# A nanobody against the strand and helices of a plasmid stabilization protein

A tryptophan on a strand near the N terminus is the landmark of this binding site. Arginines surround it in the sequence, while nearby helices offer hydrophobic side chains bordered by acidic ones. The target is a plasmid stabilization system protein from Acidicapsa dinghuensis.

Target sequence: MRIRWLRQALRTLDEEATYIAADDKTAARLVVGRILEAVERLSEQPGAGRPGRVPGTRELVVRNTRYILPYRVRGDTIEILRVFHASRRPPKRW

Starting nanobody: QVQLVESGGGLVQAGGSLRLSCAASGRTISEYYVAWFRQAPGKEREFVAAVTDTGLARYADSVKGRFTISRDNAKNTVFLQMNSLKPEDTAVYYCAAIESGYTSTRAEYYDYWGQGTQVTVSS

Modelled complex:
Amino acid sequence: MRIRWLRQALRTLDEEATYIAADDKTAARLVVGRILEAVERLSEQPGAGRPGRVPGTRELVVRNTRYILPYRVRGDTIEILRVFHASRRPPKRW
Amino acid sequence: QVQLVESGGGLVQAGGSLRLSCAASGRTISEYYVAWFRQAPGKEREFVAAVTDTGLARYADSVKGRFTISRDNAKNTVFLQMNSLKPEDTAVYYCAAIESGYTSTRAEYYDYWGQGTQVTVSS
């Protein structure tokens, strides 16, 4: 299946990478790599996440990070809605 | 509409380095997610590395720590720095692009392709 990142999802990926890199560039590259790898596995297993808190979405926990990827399946495409840090309060809508 | 031209391939001894370039024309490279694929004789095209429009990178396990992908939007070019080359890295290297917002390690999802540049690593 195709992987499409919504604009906000790419923005949050870049913001989190920049935040981590301010203190540790190696850690930032590792976390980004884990997120991108987890997203690629979704293209093969679109049901791997759990049912999302927002109706019509699913959530993938990125192993060995504190990030959660809310996503939805639309036709042959998986849409990544946000890169979300698990310690933050989730919004009512993604 | 974007045209991609690879350069920088050649013959190099094992342990050596090469830097590949993917020059874009017709459209700005900042509109794309750009990847390198490679194909050895008798094998399928395999993913090597990709970079987002903001510079975040993904690598195949076989090249992590040895290869670095980067982009220079002012030059409209994406680079692949290849260090510690092995005979197993011998292949034709292709630059490919898909509209920004999409990501993939699968060649079938890329819309634009260069013609390739040969890399040969001798023992």
């Amino acid at each position: 299946m195709r992987i499409r990142w919504l604009r906000q999802a790419l923005r949050t990926l870049d913001e989190e990478a920049t935040y981590i890199a301010a203190d540790d560039k190696t850690a930032a590259r590792l976390v980004v790599g884990r997120i991108l790898e987890a997203v690629e596995r979704l293209s093969e297993q679109p049901g791997a996440g759990r049912p999302g808190r927002v109706p019509g979405t699913r959530e993938l926990v990125v192993r060995n990070t504190r990030y959660i990827l809310p996503y939805r399946v639309r036709g042959d495409t998986i849409e990544i809605l946000r890169v979300f840090h698990a310690s933050r309060r989730p919004p009512k809508r993604w | 509409q974007v045209q991609l031209v690879e350069s920088g391939g050649g013959l190099v001894q094992a342990g050596g380095s090469l830097r590949l370039s993917c020059a874009a024309s017709g459209r700005t490279i900042s509109e794309y997610y750009v990847a390198w694929f490679r194909q050895a004789p008798g094998k399928e095209r395999e993913f090597v590395a990709a970079v987002t429009d903001t510079g975040l990178a993904r690598y195949a396990d076989s090249v992590k720590g040895r290869f670095t992908i980067s982009r220079d939007n002012a030059k409209n070019t994406v680079f692949l720095q290849m260090n510690s080359l092995k005979p197993e890295d011998t292949a034709v290297y292709y630059c490919a692009a898909i509209e920004s917002g999409y990501t993939s390690t699968r060649a079938e999802y890329y819309d634009y392709w260069g013609q390739g540049t040969q890399v040969t690593v001798s023992s």

Every structure and every shift in binding described here comes from computation, and none has been checked by experiment. Residues are numbered sequentially along each chain, without an antibody numbering scheme.

The binder's CDR3 loop runs along the target strand, with Gly101 and Thr103 making backbone hydrogen bonds to target Trp5 and Ile3, respectively. From CDR2, Thr54, Leu56 and Arg58 meet the helices. Each candidate carries script-chosen replacements made on the incumbent, the best design so far.

## 1. Positions 101 and 102

The first candidate changes glycine 101 to valine and tyrosine 102 to leucine. The glycine pairs with the backbone of target Trp5, and the tyrosine lies against target Arg2 and Arg4.

The pair is predicted to weaken binding greatly, and no reliable complex emerges. A β-branched valine may crowd the backbone pairing, or the arginines may lose a flat ring to rest on.

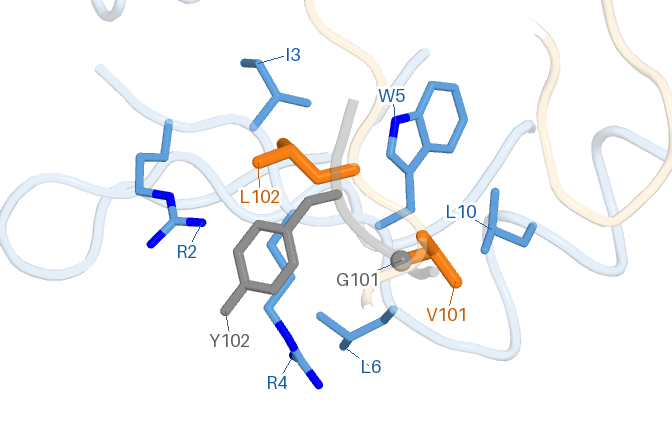
Glycine 101 to valine and tyrosine 102 to leucine, overlaid on the incumbent's pose, with old side chains gray, new ones orange and target residues, including Arg2, Arg4 and Trp5, blue. Throughout, dashed lines are the polar contacts of just the one model drawn; the text follows the consensus of the predictions, so the two can differ.

## 2. Positions 56 and 109

Here the replacements are leucine 56 to glutamate and tyrosine 109 to tryptophan. The leucine touches target Leu13, Ala17 and Val32. The tyrosine rests on target Met1 and Arg2 and hydrogen-bonds to the Met1 backbone.

Predicted binding weakens sharply, leaving no trustworthy pose. Burying a charge in a hydrophobic patch is a plausible cause, although the larger ring may contribute.

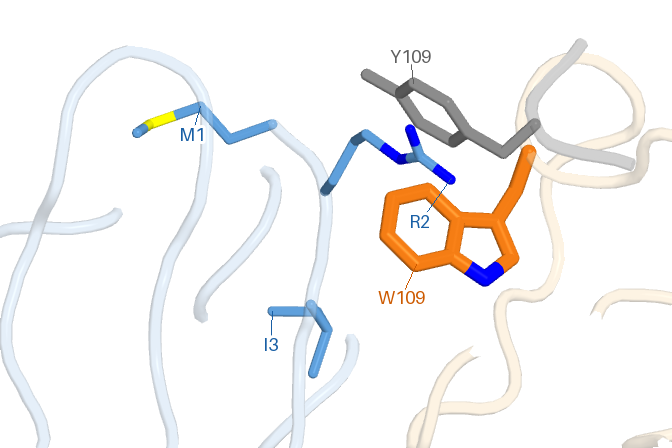
Tyrosine 109 to tryptophan, overlaid on the incumbent's pose near target Met1, Arg2 and Ile3.

## 3. Positions 54 and 100

This candidate takes threonine 54 to serine and serine 100 to alanine. The threonine touches and hydrogen-bonds to target Asp14, while position 100 has no lasting target contact.

Together they are predicted to strengthen binding, and both enter the incumbent. Binder Ser54 keeps the hydrogen bond without the packing, so a hydroxyl appears sufficient. Ala100 gains no steady partner, and the contacts do not explain the improvement.

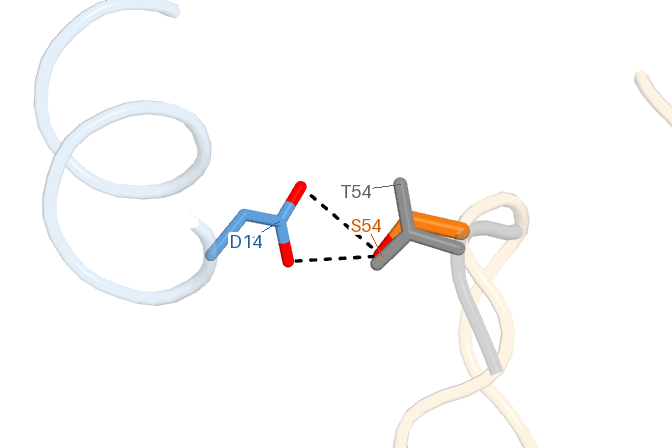
Threonine 54 to serine beside target Asp14.

## 4. Positions 101 and 106

In CDR3, glycine 101 goes to leucine and arginine 106 to lysine. The glycine offers only its backbone bond to target Trp5, and the arginine forms a salt bridge with target Glu44.

Binding is predicted to strengthen, and this candidate becomes the incumbent. Both interactions survive, and Leu101 now leans on target Arg4 and Arg7. Binder Asp53 gains a salt bridge to target Arg7, and binder Ser54 settles against target Asp14. Leucine may help by covering the arginines' nonpolar stems, though its effect cannot be separated from the lysine's.

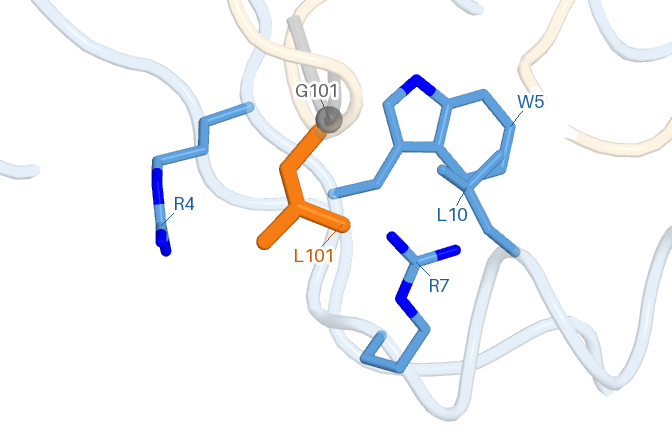
Glycine 101 to leucine among target Arg4, Trp5, Arg7 and Leu10.

## 5. Positions 103 and 109

The replacements are threonine 103 to serine and tyrosine 109 to valine. The threonine pairs with the backbone of target Ile3 and both touches and hydrogen-bonds to Trp5. The tyrosine covers target Met1 and Arg2.

The candidate is predicted to weaken binding severely and cannot be placed with confidence. Both side chains shrink, probably withdrawing support from the strand.

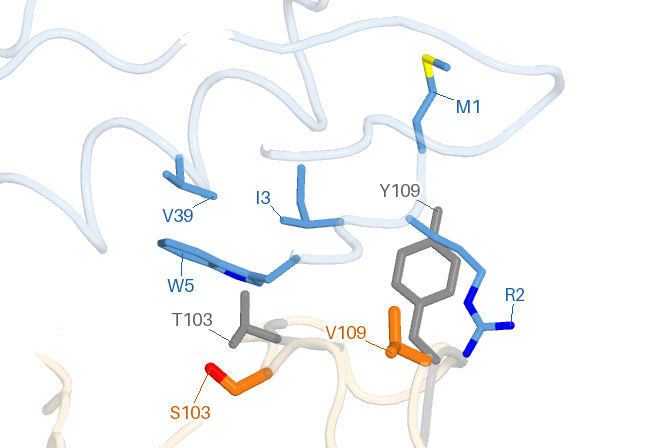
Threonine 103 to serine and tyrosine 109 to valine, overlaid on the incumbent's pose near target Met1, Ile3 and Trp5.

## 6. Positions 56 and 103

Leucine 56 to threonine now accompanies threonine 103 to serine. In the incumbent, the leucine contacts target Leu13, Asp14 and Val32, while the threonine holds target Ile3 and Trp5.

Much weaker binding is predicted, with no dependable pose. Ser103 is shared with the previous candidate, which suggests that threonine's methyl group matters, but each time another interface residue changes too.

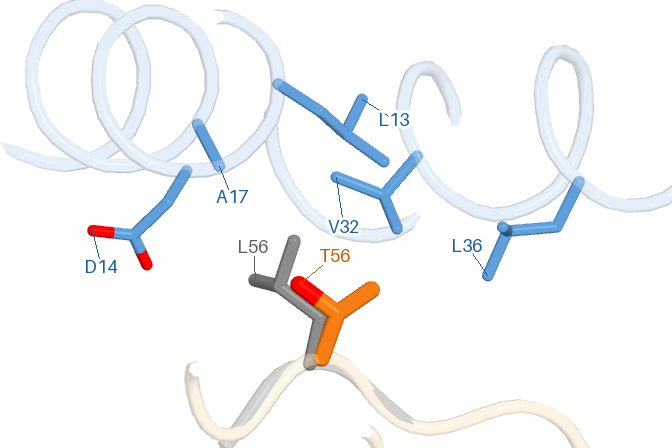
Leucine 56 to threonine, overlaid on the incumbent's pose near target Leu13, Asp14 and Val32.

## 7. Positions 56 and 106

This candidate changes leucine 56 to lysine and lysine 106 to histidine. The old residues occupy the patch around target Leu13 and bridge to target Glu44, respectively.

Modelled binding weakens steeply, and the docking becomes uncertain. Lysine brings charge to a largely nonpolar surface, while a mostly neutral histidine would probably give up the salt bridge.

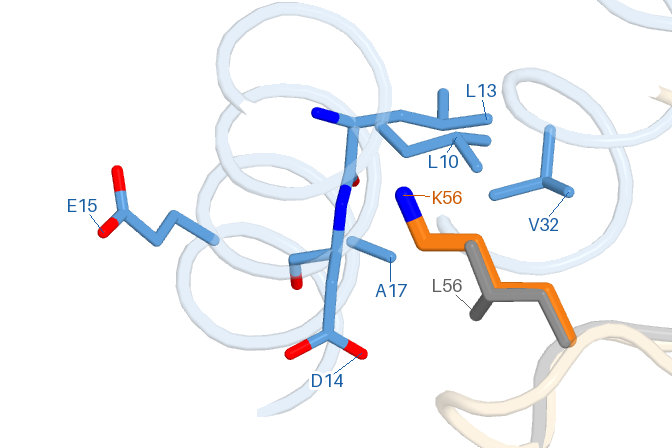
Leucine 56 to lysine, overlaid on the incumbent's pose near target Leu13, Asp14 and Val32.

## 8. Positions 56 and 101

Next come leucine 56 to isoleucine and leucine 101 to arginine. The first leucine touches target Leu13, Asp14 and Val32, and the second lies on target Arg4 and Arg7.

These replacements are predicted to weaken binding. Ile56 reaches only target Leu13. Arg101 keeps the backbone bond and still touches target Arg4, but brings like charges together. Poorer fit and repulsion may outweigh a new salt bridge from binder Arg58 to target Glu40.

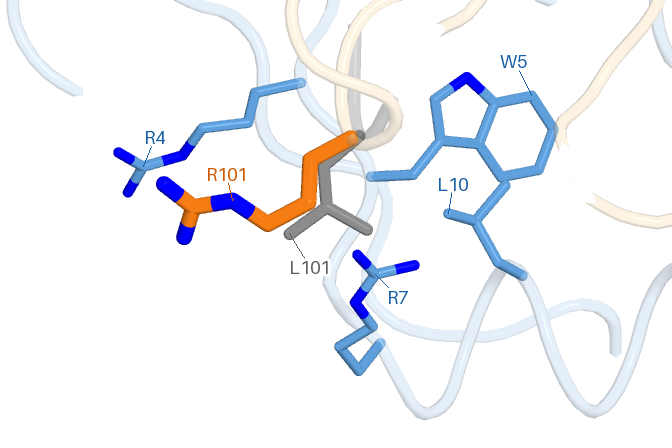
Leucine 101 to arginine among target Arg4, Trp5 and Arg7.

## 9. Positions 56 and 102

Leucine 56 to arginine is paired with tyrosine 102 to phenylalanine. The leucine sits against target Leu13, Asp14 and Val32, and the tyrosine against target Arg2 and Arg4.

The prediction is far weaker binding, without a credible complex. Arginine probably suits the hydrophobic patch poorly, although the missing tyrosine hydroxyl could also matter.

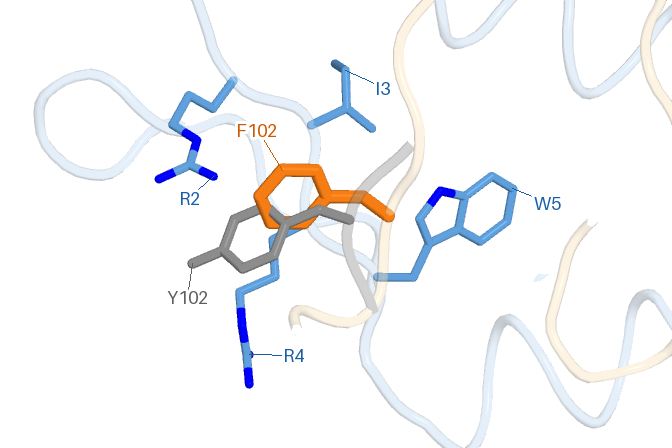
Tyrosine 102 to phenylalanine, overlaid on the incumbent's pose near target Arg2 and Arg4.

## 10. Positions 101 and 102

Here leucine 101 goes to proline and tyrosine 102 to isoleucine. Between them, the old residues cover target Arg2, Arg4 and Arg7, and the leucine's backbone bonds to target Trp5.

Binding is expected to weaken greatly, and no pose is convincing. Proline lacks an amide hydrogen and restricts the backbone, so it may disrupt strand pairing. Isoleucine also removes an aromatic face.

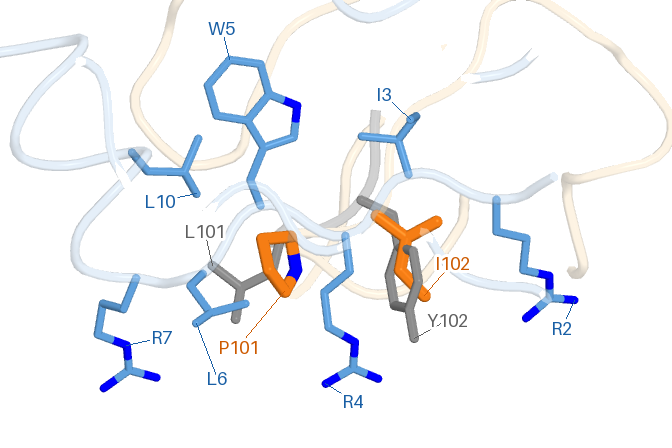
Leucine 101 to proline and tyrosine 102 to isoleucine near target Arg2, Arg4, Trp5 and Arg7.

## 11. Positions 101 and 102 again

The same residues, resting on the target's Arg2, Arg4 and Arg7, change differently: leucine 101 to histidine and tyrosine 102 to serine.

This combination is predicted to weaken binding. His101 retains the backbone bond but shifts its packing to target Leu10, and Ser102 only grazes target Ile3. Binder Asp53 loses its salt bridge and binder Ser54 its packing. A new bridge from binder Glu99 to target Arg4 apparently cannot make up for uncovering the arginines.

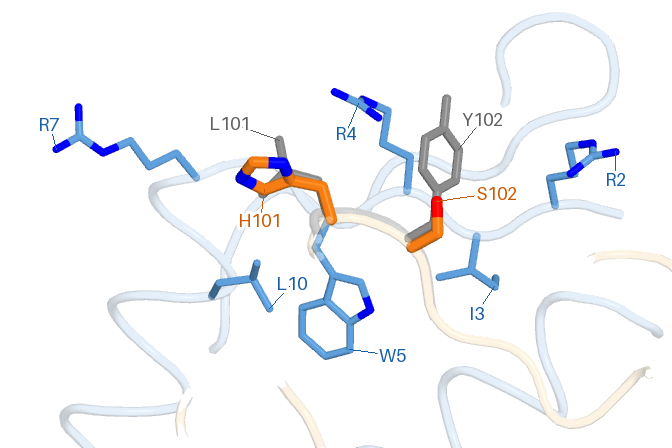
Leucine 101 to histidine and tyrosine 102 to serine near target Ile3, Arg4, Trp5 and Leu10.

## 12. Positions 53 and 111

The replacements are aspartate 53 to glutamine and aspartate 111 to tyrosine. The first aspartate bridges to target Arg7, and the second just brushes target Arg2.

Computed binding weakens drastically, with no reliable placement. Removing two negative charges near an arginine-rich stretch probably costs electrostatic attraction.

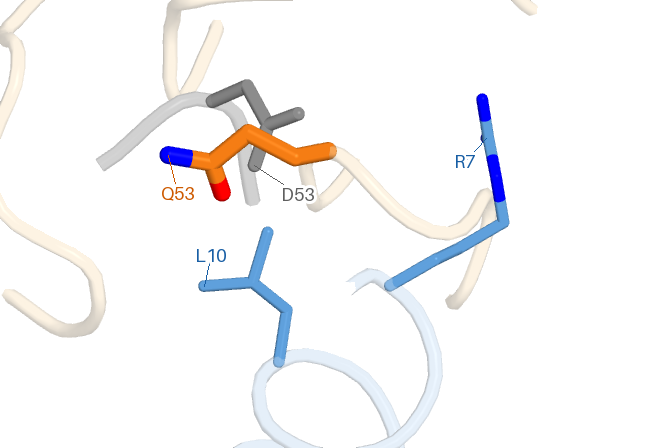
Aspartate 53 to glutamine near target Arg7 and Leu10.

## 13. Positions 58 and 101

This candidate takes arginine 58 to methionine and leucine 101 to glycine. The arginine touches target Leu36 and Glu37 and hydrogen-bonds to the Leu36 backbone. The leucine covers target Arg4 and Arg7.

Predicted binding is essentially unchanged, so the incumbent stays. Met58 lies along target Leu36, Glu37 and Glu40. Gly101 keeps only the backbone bond, and the binder's Asp53 bridge and Ser54 packing disappear. A gain at one position may be cancelling a loss at the other.

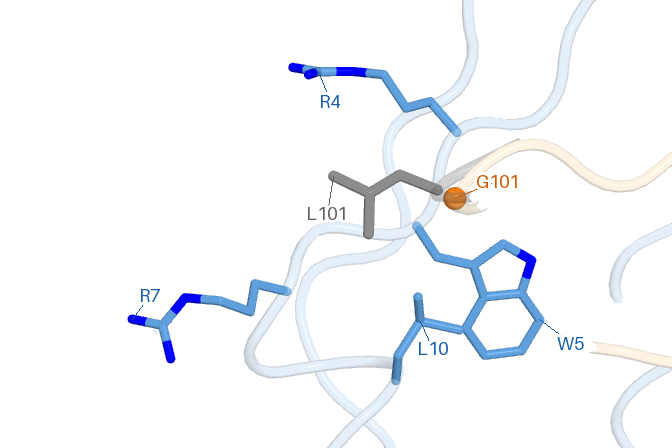
Leucine 101 to glycine among target Arg4, Trp5 and Arg7.

## 14. Positions 101 and 104

Leucine 101 to phenylalanine comes with serine 104 to asparagine. The leucine rests on target Arg4 and Arg7, whereas the serine scarcely reaches target Glu40.

The pair is predicted to weaken binding greatly. Phe101 keeps the backbone bond and its contact with target Arg7, but trades Arg4 for Leu10. Asn104 makes only glancing contacts. The binder also loses the Asp53 bridge, the Ser54 packing and Tyr102's contact with target Arg2, suggesting that added bulk unsettles neighbouring interactions.

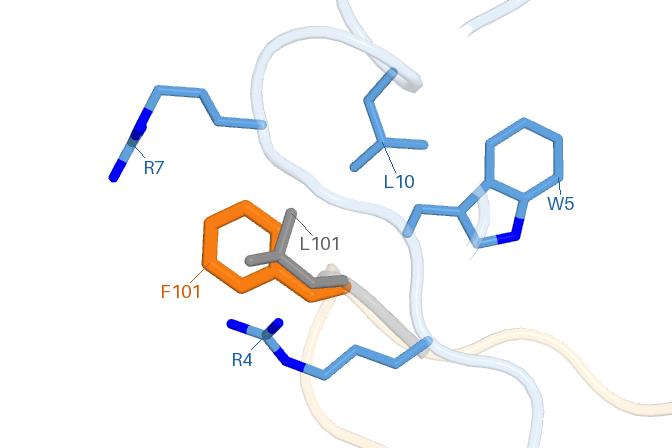
Leucine 101 to phenylalanine among target Arg4, Arg7 and Leu10.

## 15. Positions 102 and 106

Now tyrosine 102 goes to tryptophan and lysine 106 to asparagine. The tyrosine lies on target Arg2 and Arg4, and the lysine pairs with target Glu44.

Far weaker binding is predicted, and the pose is unresolved. The larger ring may not fit, and neutral asparagine cannot form the salt bridge.

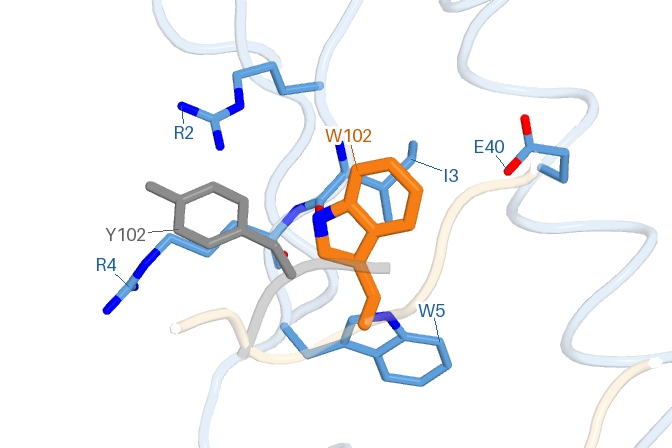
Tyrosine 102 to tryptophan, overlaid on the incumbent's pose near target Arg2 and Arg4.

## 16. Positions 33 and 58

The replacements are tyrosine 33 to phenylalanine and arginine 58 to methionine. The tyrosine, in CDR1, has no persistent target contact. The arginine touches target Leu36 and Glu37 and bonds to the Leu36 backbone.

The candidate is predicted to strengthen binding and takes over as incumbent. Met58 keeps both packing partners without the hydrogen bond, and Phe33 makes no steady contact. Methionine may suit the surface around target Leu36, which fits the cancellation proposed for candidate 13, but an indirect effect of Phe33 remains possible.

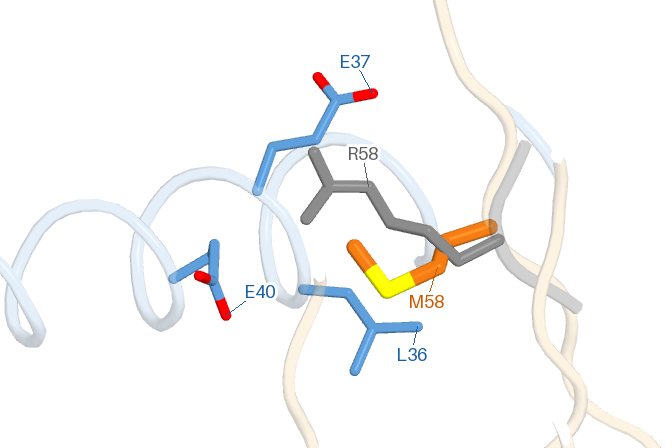
Arginine 58 to methionine beside target Leu36, Glu37 and Glu40.

## 17. Positions 104 and 106

This candidate changes serine 104 to lysine and lysine 106 to glutamate. The serine skims target Glu40, while the old lysine both touches and bridges to target Glu44.

Binding is predicted to weaken sharply, and no dependable complex forms. Glu106 would face another acid, making repulsion a likely contributor, and Lys104 may crowd the loop.

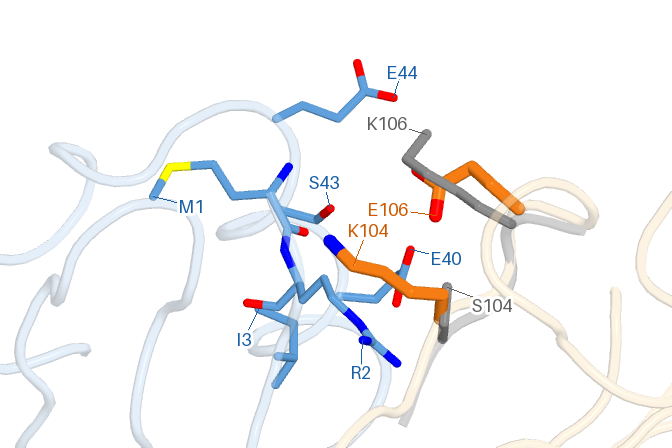
Serine 104 to lysine and lysine 106 to glutamate, overlaid on the incumbent's pose near target Glu40 and Glu44.

## 18. Positions 56 and 111

Leucine 56 to tyrosine accompanies aspartate 111 to serine. The leucine contacts target Leu13, Asp14 and Val32, and the aspartate has no steady partner in this incumbent.

Modelled binding weakens. Tyr56 hydrogen-bonds to target Asp14 and touches it along with Ala17 and Val32, but leaves Leu13. Binder Ser54 loses its hold on target Asp14, and binder Asp53 loses its bridge. The ring seems to gain contacts at its neighbours' expense, though the lost charge at 111 may contribute.

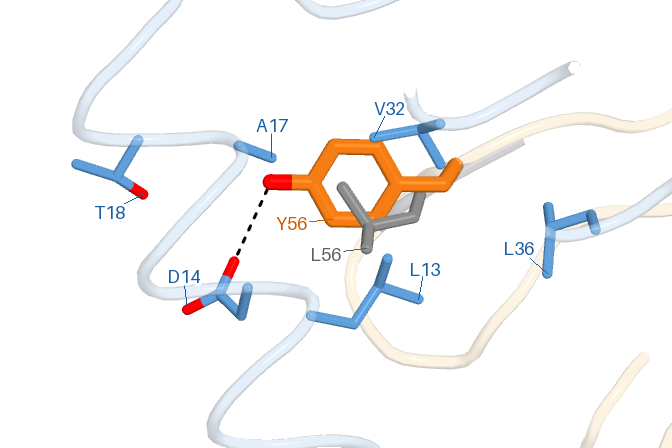
Leucine 56 to tyrosine among target Leu13, Asp14, Ala17 and Val32.

## What the target asks of a binder

The best design is candidate 16, predicted to bind far more strongly than the starting nanobody. It carries Phe33, Ser54, Met58, Ala100, Leu101 and Lys106.

Final sequence: QVQLVESGGGLVQAGGSLRLSCAASGRTISEYFVAWFRQAPGKEREFVAAVTDSGLAMYADSVKGRFTISRDNAKNTVFLQMNSLKPEDTAVYYCAAIEALYTSTKAEYYDYWGQGTQVTVSS

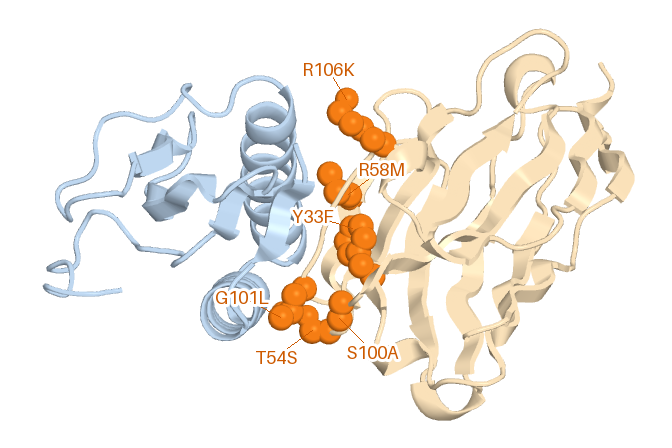
The whole final complex, with the target pale blue, the binder pale orange and side chains that differ from the start as orange spheres.

Because replacements come in pairs, preferences at single positions are inferences. Along the strand, the predictions favor backbone pairing from binder positions 101 and 103 to target Trp5 and Ile3, with leucine at 101 and threonine at 103. Tyrosines at 102 and 109 cover the target's N-terminal residues, and an acid at 53 meets target Arg7.

On the helices, they favor a small hydroxyl side chain at binder position 54 for target Asp14, leucine at 56 for target Leu13 and Val32, and methionine at 58 for target Leu36. A positive charge at 106 complements target Glu44. Binder Thr105, never varied, hydrogen-bonds to target Glu40.

The predictions disfavor charge or a different shape at 56, proline, arginine or rings at 101, smaller side chains at 103 and 109, and larger ones at 104. They also argue against replacing Tyr102 or giving up the charges at 53 and 106.